# Editing an antibody against an ArsR-type protein

The target was an ArsR-type helix-turn-helix domain-containing protein from the archaeal group Nitrososphaerota.

Target sequence: MEELSETVSAQDLLLKLIEREPGIRYRELLRSTGFANGVLTYHLSALERASVIRVDRQQARITRYYPVNVPESESQVLGYIRHEPIREIVSFVLSQDMCTFAEIVEHTGKAPSTISAHLKRLKDAGILSVRYGEYQLYSLANKELIADVLSKYRQTFADKVVDNYVEMLDEL

Starting antibody Fv: VH: EVQLVESGGGLVQPGGSLRLSCAASGFTISDYEMHWVRQAPGKGLEWVAYIDEYDGSTSYADSVKGRFTISADTSKNTAYLQMNSLRAEDTAVYYCARDGGLDNTAGGMAYWGQGTLVTVSS VL: DIQMTQSPSSLSASVGDRVTITCRASQSVYSLLAWYQQKPGKAPKLLIYSASTLQSGVPSRFSGSGSGTDFTLTISSLQPEDFATYYCQQNYNYKYTFGQGTKVEIK

Predicted complex (target, then binder):
């Protein structure tokens, strides 16, 4: 009874965490659940084989988890904007239609080298477009998609959350 | 081959400033967590700060918050620790370190530099 | 912040001995704990992460156990190269706190 309940509870917990935060990283699941590495990997693999979750392995060291009902176009964007500093840049560019590097640095208050790295990553991912001229102007490559994702998933954005997910098990 | 080389240590007076560099090779620093860890002479290890350039996250030990700033320059593949308002208790060997690389190895600092000595003395 | 307290602060042992070092966290860090070995004049070396997972290239005589607040590093049969200082470190709350260290000396 208890052993069977623990297995079902573990996969139910993981599915709840992934549904709560589409695009959650493996290490955040590890931190949220306290599972040993092999236990977590086993259950996530089982959920993937059952086609209950989708796993994004495109980046070499970062694995992200999505419910199967999140479209791939949205999950690509979510992987980037889940983090507040990147989300702040994207939201600012959305609100300004078009802006310079200097404007983004000023808005975020972050070091220029940090912003430059984020902009390069977002450009390489196809989220930002750059227009070259006297200075570089940044805009969103797909303004509608970004606006939709920010709106649809707004309540799921939490960075560096102190983890009370174990308390959720007590409520199941 | 993964290598981390610290530099910029030296003698500095209390209240002074110093910038440490950690030149990385064999990997791209924007793909990993980079840490600074210090060890005062004859003492244990003390974590100082980390940066994850992927998402721009930083965190600092309470003992250095507000005085130290961690940063990185991806064009030079180098992490930095700017140390301001230095105190005698900041005297230590400063190591930079990188995590093991995969999310499923979370929490381990698998790669370390040789360290650079910072001495804060009148 | 999460404090990490190691016991003992030092110990003396002979080659072949079983050595046990403990680490206690001031609050639960689940299994998010690492162990390091450091020899004089050298940088630390990662031995174990996630409480019990052996880092690649680390001899199987090293093992880690525990979860929550209480953790143990065990060296099943001490070798001459194992005389060093050992540190635990939590990585649960992004404040990567180390224990104060345990020095293992020749008896």

The starting site centered on a helix carrying target Tyr26, Arg27, Glu28 and Arg31, with target Arg25, Arg61 and His83 nearby. Numbering runs sequentially along each chain, without an antibody scheme. All structures and outcomes here were computed, and none was tested experimentally.

## Trial 1: heavy Tyr50Gln and Asp103Trp, light Thr53Gln

The variant with heavy Tyr50Gln, heavy Asp103Trp and light Thr53Gln was predicted to bind less tightly than the start, which remained the working design. Beforehand, heavy Asp103 in CDR-H3 rested against target Tyr26, light Thr53 grazed target Asn37, and heavy Tyr50 had no consistent partner. The variant could not be placed reliably, leaving the cause unclear.

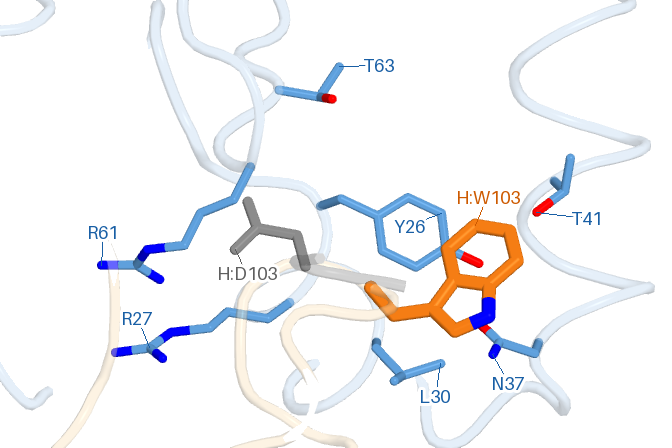
Heavy Asp103Trp overlaid on the earlier pose, with the old side chain gray, the new one orange, and target residues including Tyr26 and Arg27 blue. Dashes in these pictures mark polar contacts in a single prediction; the discussion ignores those that don't recur across predictions.

## Trial 2: heavy Asp55Glu and Leu102Ser, light Tyr92Arg

Introducing heavy Asp55Glu, heavy Leu102Ser and light Tyr92Arg improved predicted binding, and all three were kept. In CDR-H2, heavy Asp55 had only brushed target His83; in a shifted pose, the longer glutamate formed salt bridges with target Arg25, Arg64 and Lys160. Light Arg92 turned a glancing contact with target Arg31 into a backbone hydrogen bond, while heavy Ser102 largely gave up leucine's packing against target Arg61. The new polar contacts plausibly outweighed that loss.

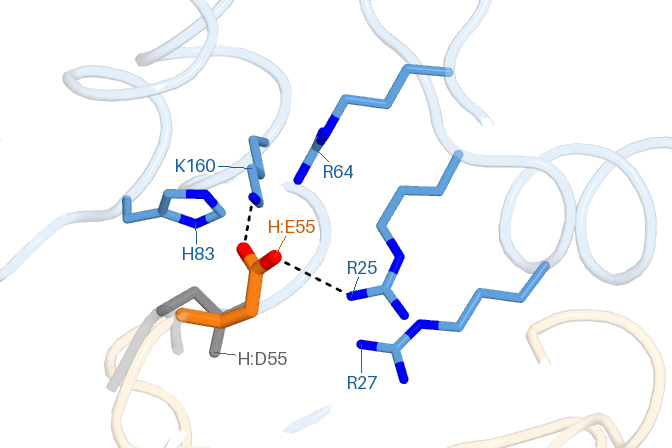
Heavy Asp55Glu near target Arg25, Arg64 and Lys160, with the old binder overlaid on the new pose.

## Trial 3: heavy Ser59Arg, light Leu32Asp

Next came heavy Ser59Arg with light Leu32Asp, and the result was modelled as binding about as tightly as the working design, which stayed. In a different pose, light residue 32 in CDR-L1 traded packing against target Arg31 for contact with target Ala36 and hydrogen bonds to target Asn37, perhaps an even exchange. Heavy residue 59 had no steady partner either way.

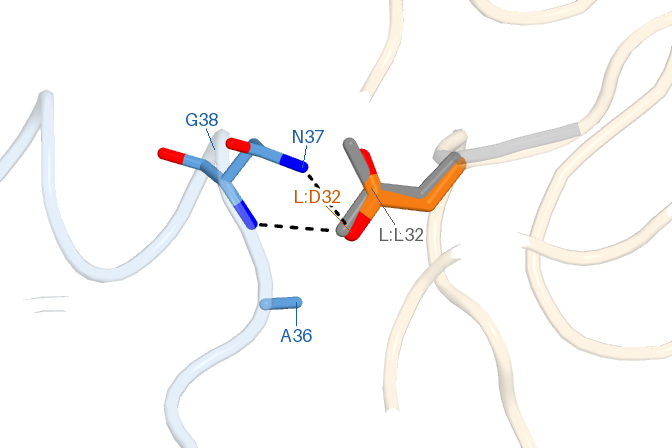
Light Leu32Asp near target Ala36 and Asn37, with the old binder overlaid on the new pose.

## Trial 4: heavy Tyr32Gly and Ser59Tyr, light Tyr30His

The heavy Tyr32Gly, heavy Ser59Tyr and light Tyr30His variant was expected to bind less tightly and was dropped. Glycine removed the CDR-H1 ring that had leaned on target Arg61, and the pose shifted. That loss may explain the decline, since light His30 still met target Gly34 and heavy Tyr59 remained unengaged.

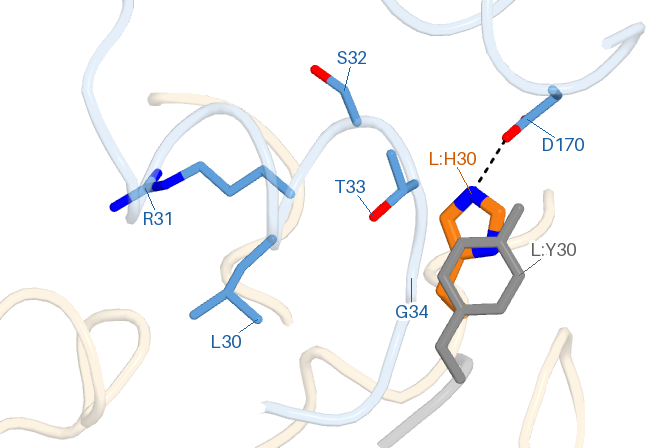
Light Tyr30His beside target Thr33 and Gly34.

## Trial 5: light Leu32Tyr and Tyr94Phe

Introducing light Leu32Tyr and Tyr94Phe brought a steep decline in predicted binding, so neither was kept. Both original residues lay against target Arg31, and light Tyr94 in CDR-L3 also hydrogen-bonded to target Glu28 and Arg31. Phenylalanine lacks the hydroxyl for such bonds, and a ring at light 32 might crowd the helix, but no reliable pose emerged to support either idea.

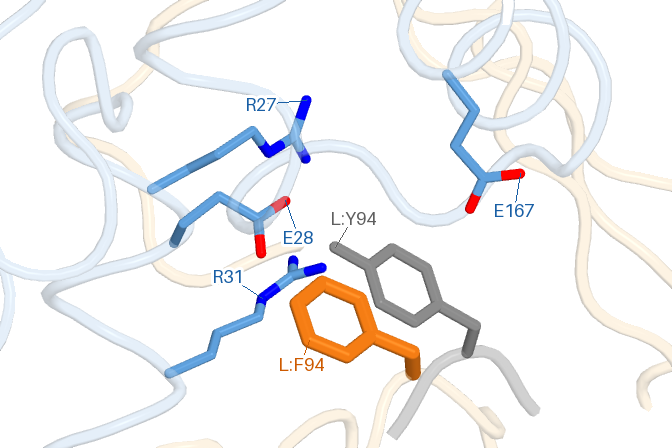
Light Tyr94Phe with target Arg27, Glu28 and Arg31.

## Trial 6: heavy Asp31Glu and Tyr54Lys

This trial paired heavy Asp31Glu with Tyr54Lys, and computed binding roughly matched the working design, which was retained. As the pose shifted, heavy residue 31 swapped a backbone hydrogen bond to target Arg61 for a salt bridge. Heavy residue 54 left target His83 to hydrogen-bond with target Gln59 and lie against target Ile62. Gains and losses apparently balanced.

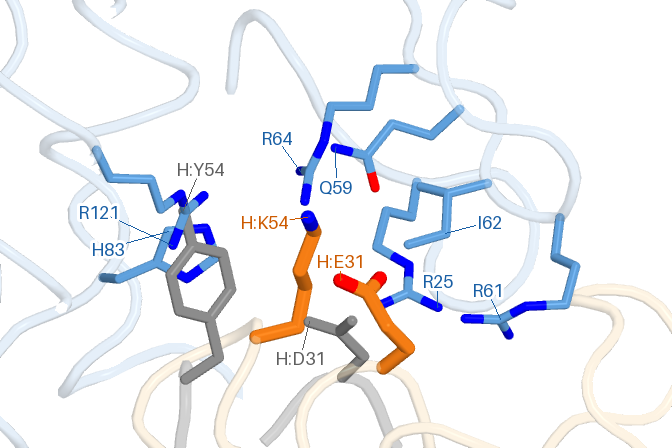
Heavy Tyr54Lys and Asp31Glu among target Gln59, Arg61, Ile62 and His83.

## Trial 7: light Arg92Tyr and Tyr94Phe

The light Arg92Tyr and Tyr94Phe variant was predicted to bind less tightly and was set aside. In a shifted pose, light Phe94 still touched target Arg31 but lacked tyrosine's hydrogen bonds to it and to target Glu28. Light residues 91 and 92 also lost their backbone bonds to target Arg31. Packing alone seemed a poor substitute for this polar network.

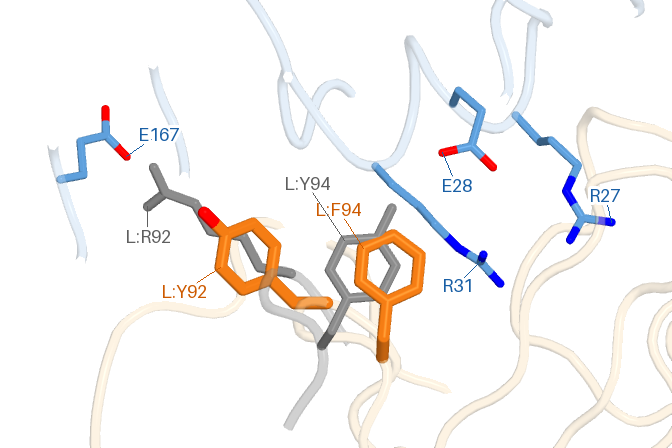
Light Tyr94Phe and Arg92Tyr near target Glu28 and Arg31.

## Trial 8: heavy Asp31Trp and Asp103Trp

Introducing heavy Asp31Trp and Asp103Trp lowered modelled affinity, and both were discarded. Heavy Asp103 had formed a salt bridge with target Arg25 and nestled against target Tyr26 and Arg27; in the shifted pose, tryptophan lay against target Arg61 instead. Heavy residue 31 exchanged its backbone bond to target Arg61 for packing against target Ile62. The added bulk probably could not repay the lost polar contacts.

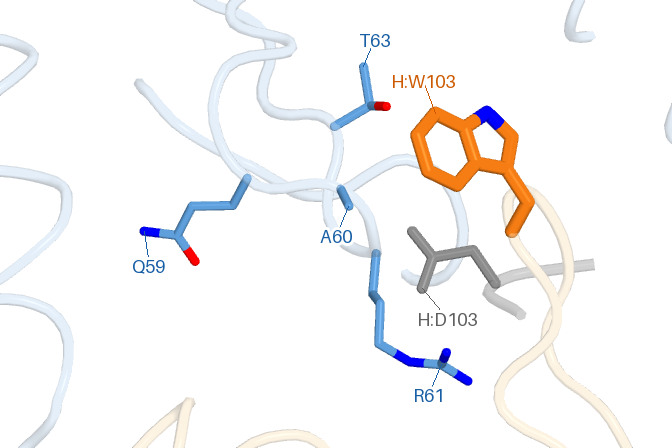
Heavy Asp103Trp near target Arg61 and Thr63, with the old binder overlaid on the new pose.

## Trial 9: heavy Asp31Lys, light Tyr30Phe

Heavy Asp31Lys and light Tyr30Phe were evaluated together, giving about the same predicted affinity, so the working design stood. Heavy Lys31 packed against target Arg61 in place of the backbone bond. Light Phe30 met target Gly34 just as tyrosine had, suggesting that this hydroxyl mattered little.

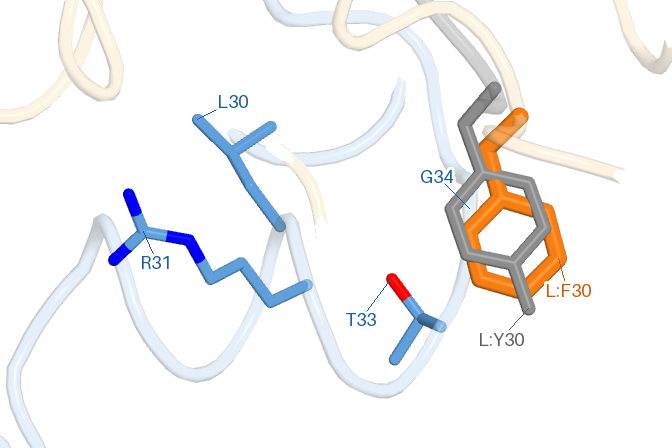
Light Tyr30Phe beside target Thr33 and Gly34.

## Trial 10: heavy Glu55Thr and Ser57Asp

The heavy Glu55Thr and Ser57Asp variant was expected to bind far more tightly and became the working design. Heavy Thr55 gave up glutamate's salt bridges and settled against target His83, to which heavy residue 57, previously unengaged, now hydrogen-bonded.

The pose shifted too. Heavy Asp52 lost its salt bridge to target Arg27 and gained one to target Arg61, while heavy Glu53 paired with target Arg121. Target Arg61 also left heavy Tyr32 and bonded to the backbone of heavy Ser30. The benefit may have come from reseating CDR-H2 as a whole.

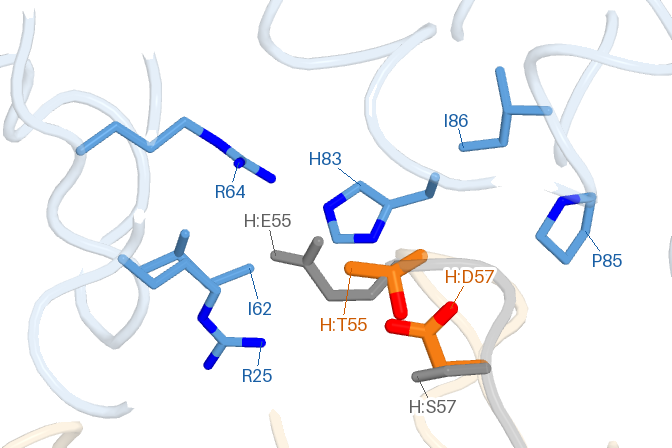
Heavy Glu55Thr and Ser57Asp around target His83, with the old binder overlaid on the new pose.

## Trial 11: light Leu32Thr and Tyr94Pro

Introducing light Leu32Thr and Tyr94Pro sharply reduced computed binding, and neither was retained. The original side chains had packed against target Arg31, with light Tyr94 hydrogen-bonding to it and to target Glu28. Proline offers neither an aromatic face nor a hydroxyl, a possible cause, though the variant had no dependable pose to inspect.

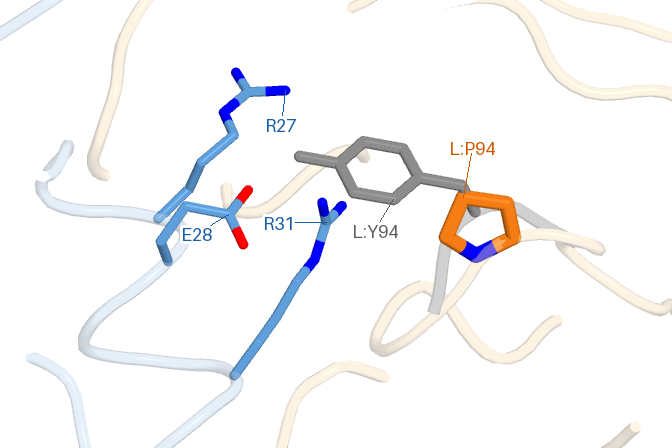
Light Tyr94Pro overlaid on the earlier pose, near target Glu28 and Arg31.

## Trial 12: heavy Tyr54Arg, light Leu32Val

With heavy Tyr54Arg and light Leu32Val, the result was a looser predicted binder, which was dropped. Heavy Tyr54 had rested against target Ile62 and Arg121. Arginine kept the former contact and hydrogen-bonded to target Gln59 and Ala60, but brought positive charge close to target Arg25 and Arg27, and neighboring salt bridges rearranged. The shorter light Val32 scarcely reached target Arg31. Both repulsion and lost packing could have contributed.

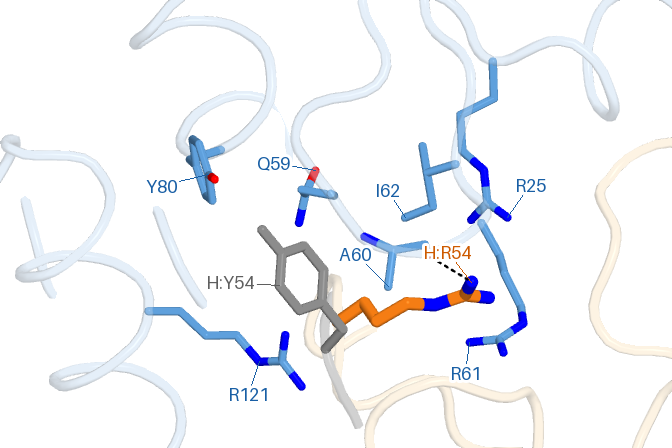
Heavy Tyr54Arg among target Arg25, Gln59, Ala60 and Ile62.

## Trial 13: heavy Tyr54Asp, light Leu32Phe

The heavy Tyr54Asp and light Leu32Phe variant was predicted to bind far less tightly and was discarded. Heavy Asp54 replaced tyrosine's packing with salt bridges to target Arg25 and Arg64, and light Phe32 spread beyond target Arg31 to target Leu30 and Gly34. However, heavy Ser30, Glu53 and Thr55 lost their respective contacts with target Arg61, Arg121 and His83. Attractive local contacts may have come at the expense of the wider fit.

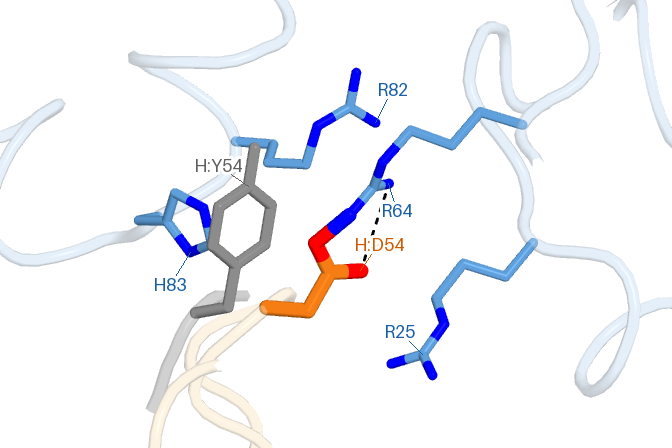
Heavy Tyr54Asp near target Arg25, Arg64 and His83, with the old binder overlaid on the new pose.

## Trial 14: heavy Gly100Phe and Ala106Pro

Introducing heavy Gly100Phe and Ala106Pro improved modelled binding, and both entered the working design. Where alanine had only skimmed target Leu30 and Arg31, proline sat against them, and heavy Ser102 gained a backbone hydrogen bond to target Arg27. Heavy residue 100 had no steady target contact before or after. Replacing glycine and adding proline both restrict a backbone, so CDR-H3 may also have stiffened.

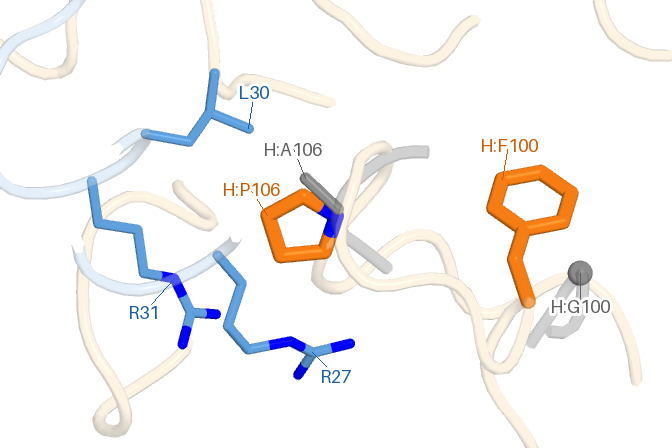
Heavy Ala106Pro and Gly100Phe with target Arg27, Leu30 and Arg31.

## Trial 15: heavy Gly56Asn, light Arg92Lys

Heavy Gly56Asn was evaluated with light Arg92Lys, and the result was a much looser predicted binder, so neither was kept. Asparagine pressed against target Pro85 and His118, which glycine had hardly touched, but lysine lost arginine's hydrogen bonds with target Arg31. Elsewhere, despite some new contacts, heavy Glu53 lost its salt bridge to target Arg121, and heavy Ser102 and Asp103 lost polar links to target Arg27. Either edit could have caused the decline.

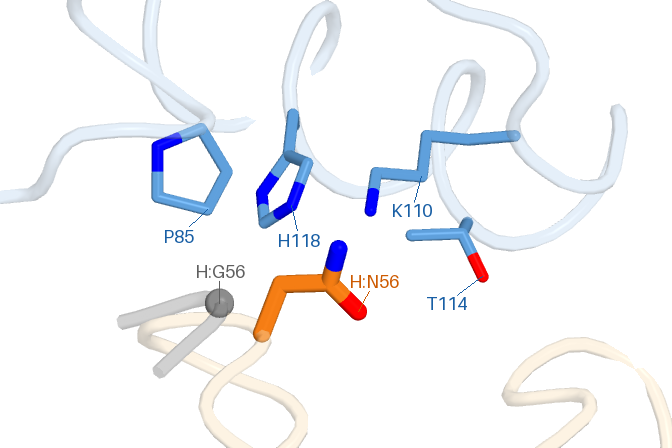
Heavy Gly56Asn near target Pro85 and His118.

## The resulting design

The best design came from trial 14 and was predicted to bind far better than the start, with a confidently modelled interface. It carried heavy Asp55Thr, Ser57Asp, Gly100Phe, Leu102Ser and Ala106Pro, plus light Tyr92Arg.

Final sequence: VH: EVQLVESGGGLVQPGGSLRLSCAASGFTISDYEMHWVRQAPGKGLEWVAYIDEYTGDTSYADSVKGRFTISADTSKNTAYLQMNSLRAEDTAVYYCARDFGSDNTPGGMAYWGQGTLVTVSS VL: DIQMTQSPSSLSASVGDRVTITCRASQSVYSLLAWYQQKPGKAPKLLIYSASTLQSGVPSRFSGSGSGTDFTLTISSLQPEDFATYYCQQNRNYKYTFGQGTKVEIK

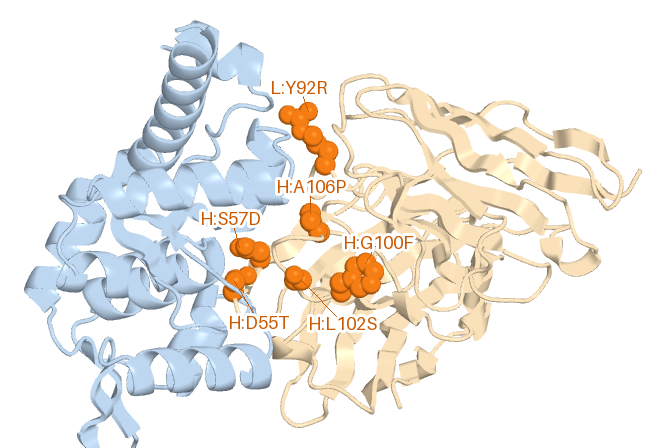
The final complex, with the target pale blue, the binder pale orange and side chains that differ from the start as orange spheres.

## What this target wants

Because edits always came in groups, preferences at single positions are inferences. The predictions favored well-placed acids facing the target's arginines: heavy Glu33, Asp52, Glu53 and Asp103 together engaged target Arg25, Arg27, Arg61 and Arg121. They also favored compact heavy Thr55 and hydrogen-bonding Asp57 at target His83, aromatic heavy Tyr54 against target Ile62, and rigid heavy Pro106 against target Leu30.

Around target Arg31, they favored medium-sized hydrophobic packing from light Leu32 and hydrogen bonds from light Asn91, Arg92, Tyr94 and Tyr96. Heavy 31 tolerated either charge, and light 30 tolerated phenylalanine.

The predictions argued against replacing light Tyr94 or Arg92, putting an aromatic ring at light 32, or using tryptophan at heavy 103. Charge at heavy 54 also looked risky: lysine was tolerated in an earlier pose, but variants with either sign fared worse once heavy Thr55 and Asp57 were in place.